Nanobody mutations against an antitoxin toxin-binding domain

The target is an antitoxin Xre/MbcA/ParS-like toxin-binding domain-containing protein from the unclassified Parcubacteria group.

Target sequence: MCEIEGGPPRSPEQVEFLTRITNCLSGTYNSKGILEWFFRAREELKGKSPADILFANSDWKPENPEPQLILQLAQSLCGPGDST

Starting nanobody, numbered sequentially along the chain: QVQLVESGGGVVQPGRSLRLSCAASGSDFSIFEMGWYRQAPGKQRELVASIRSLRGRTNYADSVKGRFTISRDNSKNTMYLQMNSLKPEDTAVYYCYALVLPSESISSGKVEQYWGQGTQVTVSS

Predicted complex (target, then binder):
């Protein structure tokens, strides 16, 4: 297929990964809480927030170490393998 | 559903300025990031600038640094792109983009991407 338009800024894999994180958060937080959760600095991320890694940054992949640590933090609220 | 509406495009001479606006309707609290992309004829759509919904850290394409400024107003529903020192190379359709958790999807956590319909910017003598 000849592409004259770029793909979406987030790959399907990135969107699915973000959905896994937000799904884990939705049992504990409302929409504002979910947003704030992403912007909270984490000692586990050496002072960075999940947003520092995931937003306004297209270079990450779900399998990278920092995205996986972010998922682990969210899974403390819902448990591993809760995503479809 | 979230809708994004761009405005502010037009035809201008090189060296002039334009300000683009993007208004988001339908969701205020779960917009994670917004941005501007552009697509010139025969080229792929490219990132111009992006901004996070909180603590407004920005990202710019090298080709626009120092000339373009992305911002959000006090309402997190509207994003702007101030385009100064416009060049013919900036001619493109400019698209608004948002990464969102829609309010109707909170229980599922489904994150979605939304695009505006685009606004034409033409820089020519």
């Amino acid at each position: 297929m000849c592409e004259i338009e770029g793909g979406p800024p987030r790959s399907p894999e990135q969107v699915e990964f973000l959905t896994r994180i937000t799904n884990c958060l939705s049992g504990t937080y409302n929409s504002k809480g979910i947003l704030e959760w992403f912007f909270r600095a984490r000692e586990e991320l050496k002072g960075k927030s999940p947003a520092d890694i995931l937003f306004a940054n297209s270079d990450w992949k779900p399998e990278n170490p920092e995205p996986q640590l972010i998922l682990q933090l969210a899974q403390s609220l819902c448990g591993p393998g809760d995503s479809t | 559903q979230v809708q994004l509406v761009e405005s502010g495009g037009g035809v201008v001479q090189p060296g002039r300025s334009l300000r683009l606006s993007c208004a988001a309707s339908g969701s205020d609290f779960s917009i994670f990031e917004m941005g501007w992309y552009r697509q010139a004829p025969g080229k792929q759509r490219e990132l111009v600038a992006s901004i996070r919904s909180l603590r407004g850290r920005t990202n710019y394409a090298d080709s626009v640094k120092g000339r373009f400024t992305i911002s959000r107003d006090n309402s997190k529903n509207t994003m702007y792109l101030q385009m100064n020192s416009l060049k013919p190379e900036d001619t493109a359709v400019y698209y608004c983009y948002a990464l969102v958790l829609p309010s109707e999807s909170i229980s599922s956590g489904k994150v979605e991407q939304y695009w505006g319909q685009g606004t034409q910017v033409t820089v020519s003598s």

All structures and binding changes here are computed predictions, not measurements.

1. What does R52H+S107Y do to the starting nanobody? It is predicted to be harmful, so the start remains the reference. In the binder's CDR2, R52 forms a salt bridge with target D52. Histidine still lies against target F39, F55 and A56 and adds a hydrogen bond to the F55 backbone, but the charge pair is gone, which may be the cost. In CDR3, Y107 keeps serine's backbone bond to target S26 and adds one to N23.

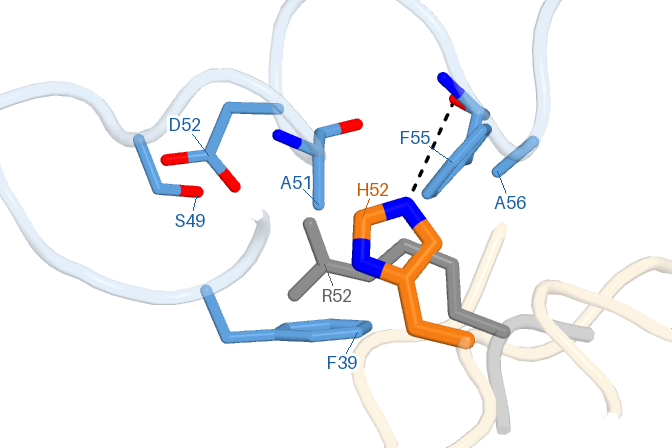
R52H near target F39, D52, F55 and A56, with the old side chain gray, the new one orange and target residues blue. In every panel, a dashed line is a polar contact in that particular model; a bond that most other predictions lack is treated as absent in the text.

2. How does R57M+S107R fare? It ranks lower than the reference. R57 in CDR2 also pairs with target D52 and bonds to its backbone, whereas uncharged methionine finds no lasting contact. R107 keeps the backbone bond to target S26, so the lost charge pair is the likelier cause.

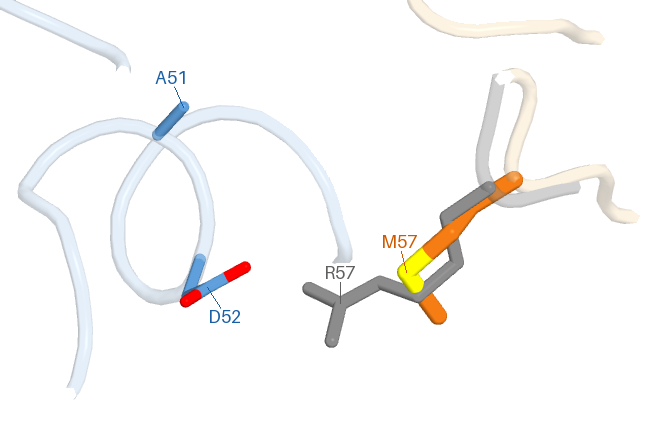
R57M with target A51 and D52.

3. Does S30Q+L54F help? It comes out behind in the prediction. In CDR1, glutamine reaches target S31, K32 and L35, where serine only grazed S31. In CDR2, F54 stays on target F39 but trades L35 for E36, arguably a poorer neighbor for a nonpolar ring. Binder E33 also loses its hydrogen bond to the backbone of target A56.

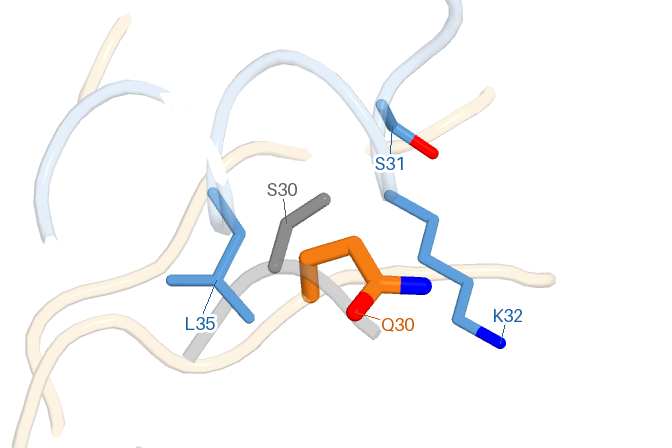
S30Q with target S31, K32 and L35.

4. What about Y97F+S107L? The result is a predicted loss. At the base of CDR3, F97 rests on target P9 just as tyrosine did, and L107 retains the backbone bond to target S26. These unchanged contacts do not explain the drop.

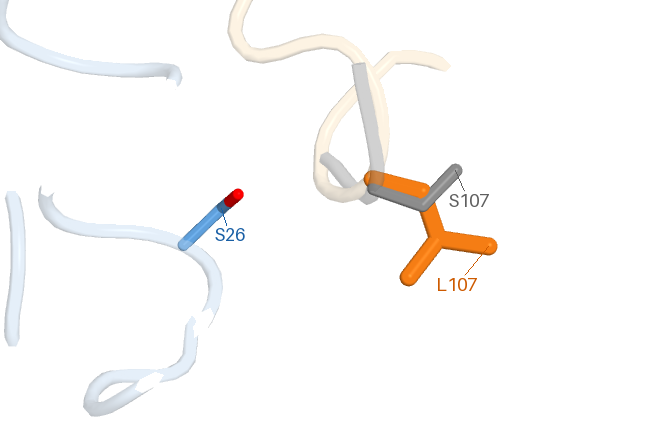
S107L with target S26.

5. Where does R52K+I106W land? It ranks far lower. Lysine keeps the positive charge, yet loses the salt bridge to target D52 and the contacts with F39 and A56, holding only F55. As with histidine, this suggests that arginine's reach and flat charged tip matter. In CDR3, W106 gives up isoleucine's contact with target S31. Binder E33 and S108 also lose their bonds to target A56 and N23.

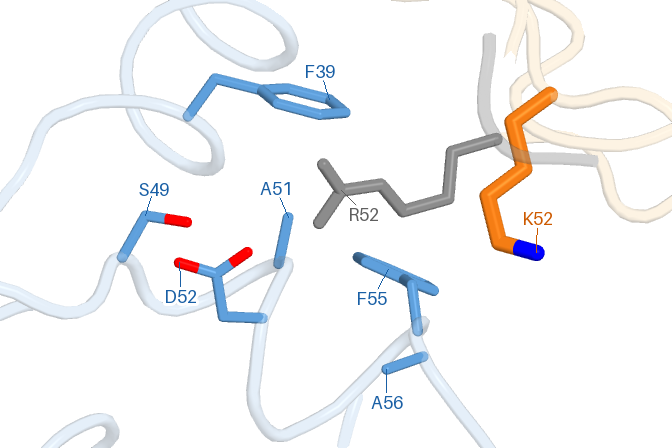
R52K with target F39, D52, F55 and A56.

6. Is F29W+R55N an improvement? No, it is predicted to be harmful. F29 in CDR1 only brushes target S31, and the larger tryptophan finds no stable partner. In CDR2, N55 settles against target F39, which arginine hardly reached. Binder L54 gains target E36 while binder E33 loses its bond to A56, leaving no clear cause.

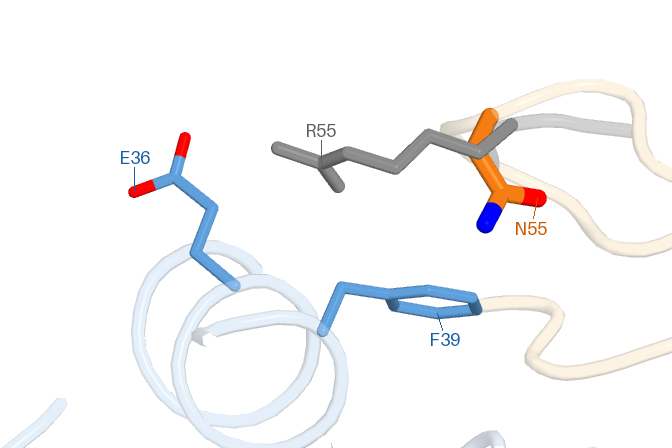
R55N with target E36 and F39.

7. What happens with R55S+L99F? The predicted loss is large, and the nanobody cannot be placed on the target with confidence. R55 was marginal to the interface, while L99 in CDR3 sits against target R10 and F55. A rigid ring may not fit that space, though the two mutations are not separated here.

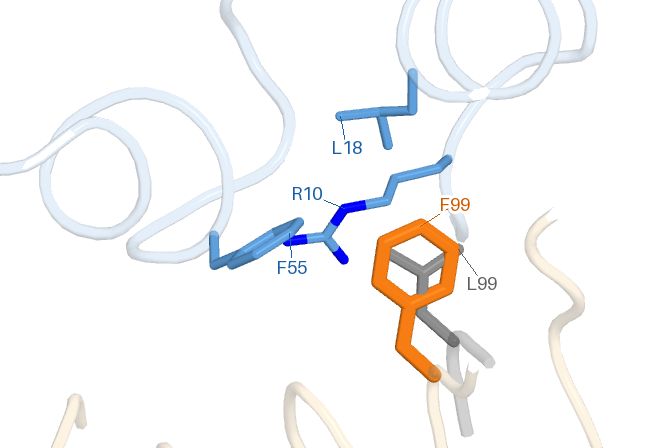
L99F with target R10, L18 and F55.

8. How does S30Y+L101W compare with the reference? It falls far behind in the prediction, with no reliable binding arrangement. S30 lies at the edge of target S31, and L101 in CDR3 rests on target I34. Both replacements are much bulkier, so crowding against this helix is plausible.

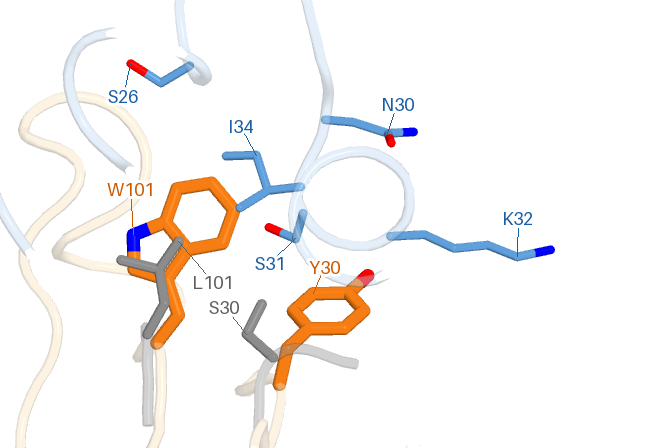
L101W+S30Y with target S26, S31, K32 and I34.

9. What comes of L54F+I106R? It ranks lower. As in candidate 3, F54 keeps target F39 but leaves L35, and binder E33 loses its bond to target A56. The repeat hints that branched leucine fits this nonpolar patch better than a ring. However, R106 also drops isoleucine's contact with target S31, so either mutation could be responsible.

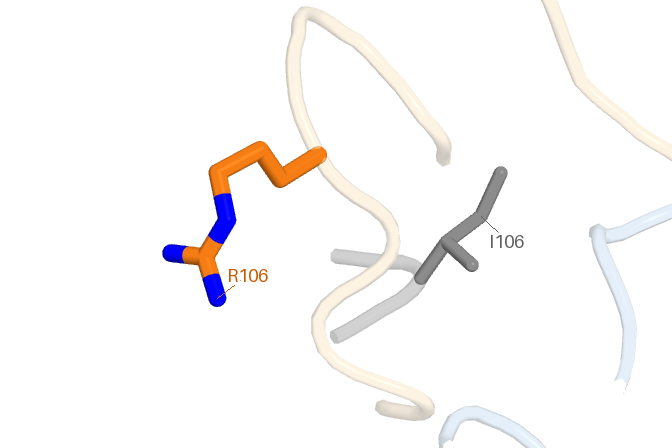
I106R, with the old binder laid onto the new pose and no target residue close enough to draw.

10. And L54Q+L101H? This pair is predicted to be very harmful, and the modelled complex becomes uncertain. The original leucines cover target L35 and F39 from CDR2 and target I34 from CDR3. More polar side chains probably suit these oily surfaces poorly.

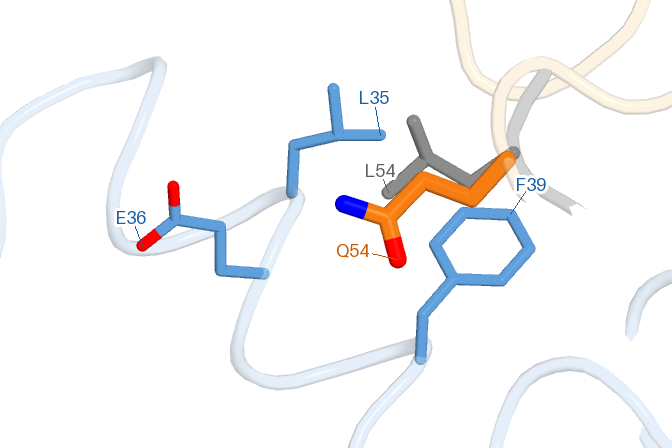
L54Q with target L35, E36 and F39.

11. What is the effect of E33L+R55S? It comes out ahead in the prediction and becomes the reference. E33 in CDR1 had a salt bridge to target R10 and a bond to the A56 backbone, while leucine only skims target R10 and F55. S55 now sits against target F39, and binder L54 gains E36. Burying glutamate beside a nonpolar surface may have cost more than its bonds repaid, but neither mutation can be credited alone. The presence of R55S here also points to L99F as the trouble in candidate 7.

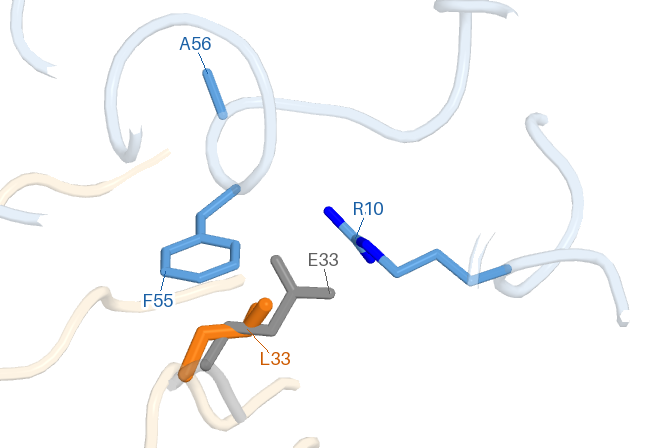
E33L with target R10, F55 and A56.

12. How does S108P+G109A do? It brings a predicted gain and is carried forward as the reference. In CDR3, P108 gives up serine's backbone bond to target N23. A109 keeps glycine's backbone bond to target T22, adds one to N23 and nestles against T22. Binder S103, K110 and V111 gain contacts with target S31, T19 and V15, respectively. Proline and alanine both restrict the backbone and may steady the loop against the target helix.

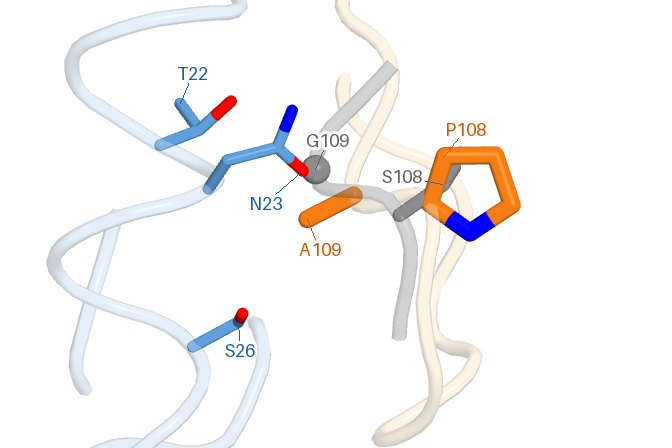
G109A+S108P with target T22, N23 and S26.

13. What does S30E+P102L change? It ranks higher and takes over as the reference. By now binder S30 hydrogen-bonds to target S31 and touches L35. Glutamate instead leans on target S31 and forms a salt bridge with K32, which the neutral glutamine of candidate 3 could not offer. In CDR3, P102 hardly met the target and L102 has no lasting contact. The new charge pair plausibly outweighs the loss of the recent contacts from binder S103 to target S31, A109 to N23 and K110 to T19.

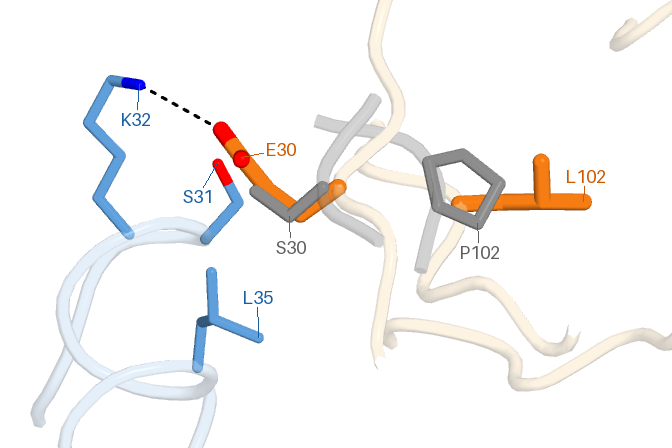
S30E+P102L with target S31, K32 and L35.

14. Does S53Y+S107D pay off? No, it brings a large predicted loss. S53 in CDR2 sits at the fringe of target L35 and F39, and tyrosine makes no lasting contact. Position 107 is now clear of the target as either serine or aspartate. Binder framework residue L47 stops resting on target G7, but the contacts explain little of so large a drop.

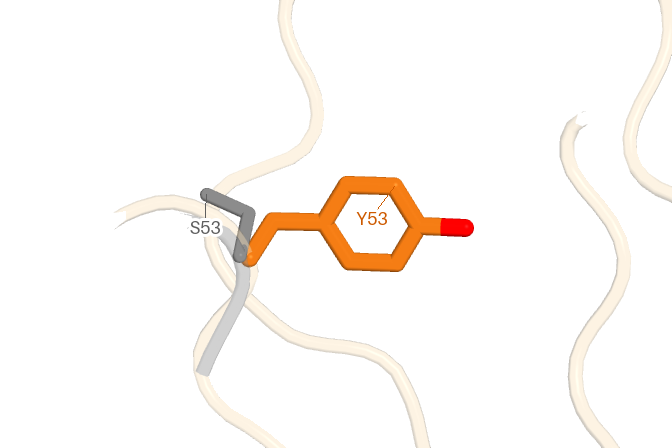
S53Y, with the old binder laid onto the new pose and no target residue close enough to draw.

15. How is F32K+Q113D predicted to behave? It ranks far lower, and no dependable complex emerges. Binder F32 in CDR1 lies among target L35, F38 and F55, a nonpolar site unlikely to welcome a charge. Q113 in CDR3 bonds to the backbone of target R10 and touches V15, and the shorter, charged aspartate may manage neither.

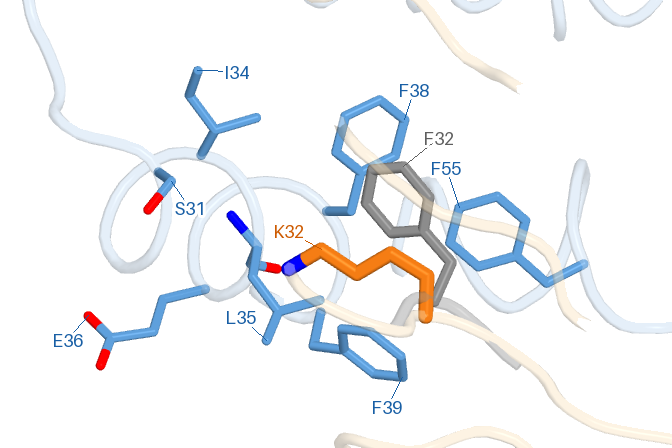
F32K with target L35, F38, F39 and F55, the variant laid onto the earlier design's pose.

16. What about F32I+S107Y? It is predicted to be harmful. I32 holds target L35 and F55 but no longer reaches F38, suggesting that a nonpolar side chain also needs the right size and shape here. Y107 stays clear of the target. Binder Y97 gains target P9, while binder L47 loses G7 and L99 loses L18.

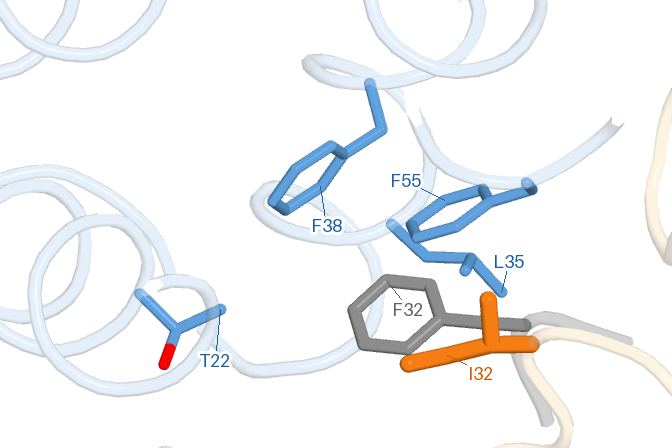
F32I with target L35, F38 and F55.

17. Where does F32M+S53D stand? It comes out far behind in the prediction, with the nanobody shifted on the target. M32 keeps target F38 and F55 but misses L35, so it too covers only part of phenylalanine's site. D53 puts a charge at the edge of target F39, and binder L47 loses its hold on target G6 and G7.

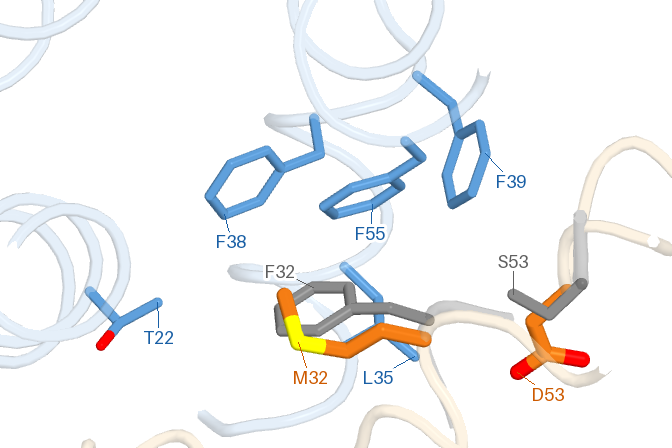
F32M+S53D with target L35, F38, F39 and F55.

18. What does S53P+P108N do? It is a large predicted loss, so the reference stays. P53 presses on target L35 and F39 more than serine did, while N108 only grazes target N23, on which proline now rests. The nanobody shifts: its I31 and L101 gain contacts, but its F32 leaves target L35 and F38. Proline at 53 may reshape CDR2 at the expense of that anchor.

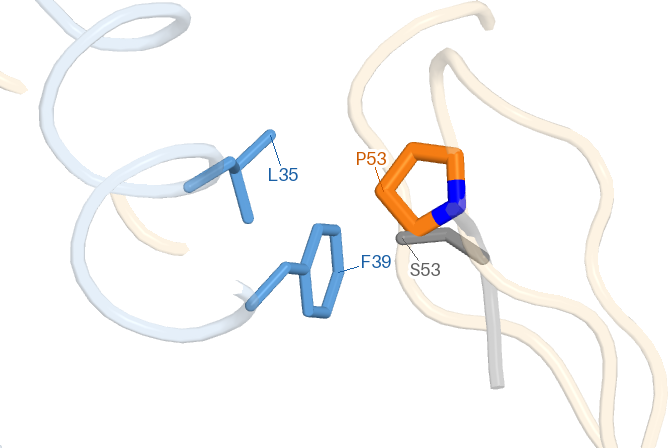
S53P with target L35 and F39.

The best design overall is candidate 13, which carries S30E+E33L+R55S+P102L+S108P+G109A and ranks far higher than the start, with a confidently predicted interface.

Final sequence: QVQLVESGGGVVQPGRSLRLSCAASGSDFEIFLMGWYRQAPGKQRELVASIRSLSGRTNYADSVKGRFTISRDNSKNTMYLQMNSLKPEDTAVYYCYALVLLSESISPAKVEQYWGQGTQVTVSS

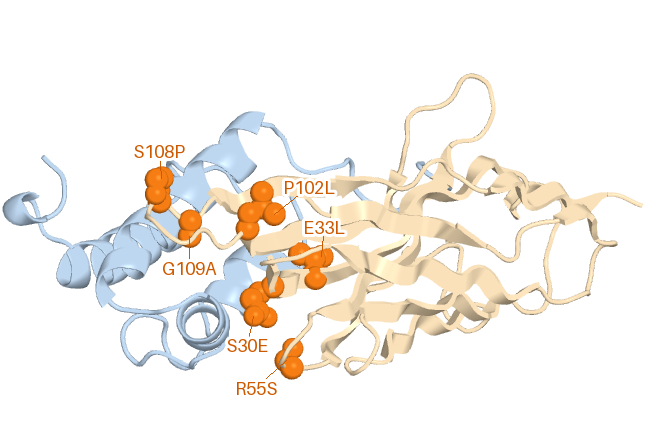
The whole final complex, with the target pale blue, the binder pale orange and side chains that differ from the start as orange spheres.

What does this target want from a binder? Mutations came in pairs, so the lessons for single positions are inferences. The predictions favor well-fitted nonpolar side chains on the target's helices: binder F32 on target L35, F38 and F55, binder L54 on target L35 and F39, binder L99 on target L18 and F55, and binder L101 on target I34. Around these they favor complementary charges, with arginines at binder 52 and 57 for target D52 and glutamate at binder 30 for target K32.

Binder L33 with S55, and P108 with A109, are favored as pairs. Binder A109 and V111 bond through their backbones to target T22 and T19, while binder Y37, L47, Q113 and W115 hold the target loop from G6 to R10.

The predictions argue against replacing binder F32 or either of those arginines, and against bulkier or more polar substitutes for the three leucines at 54, 99 and 101. Every candidate that changes binder S53 ranks far lower, and none that changes I106 or S107 comes out ahead.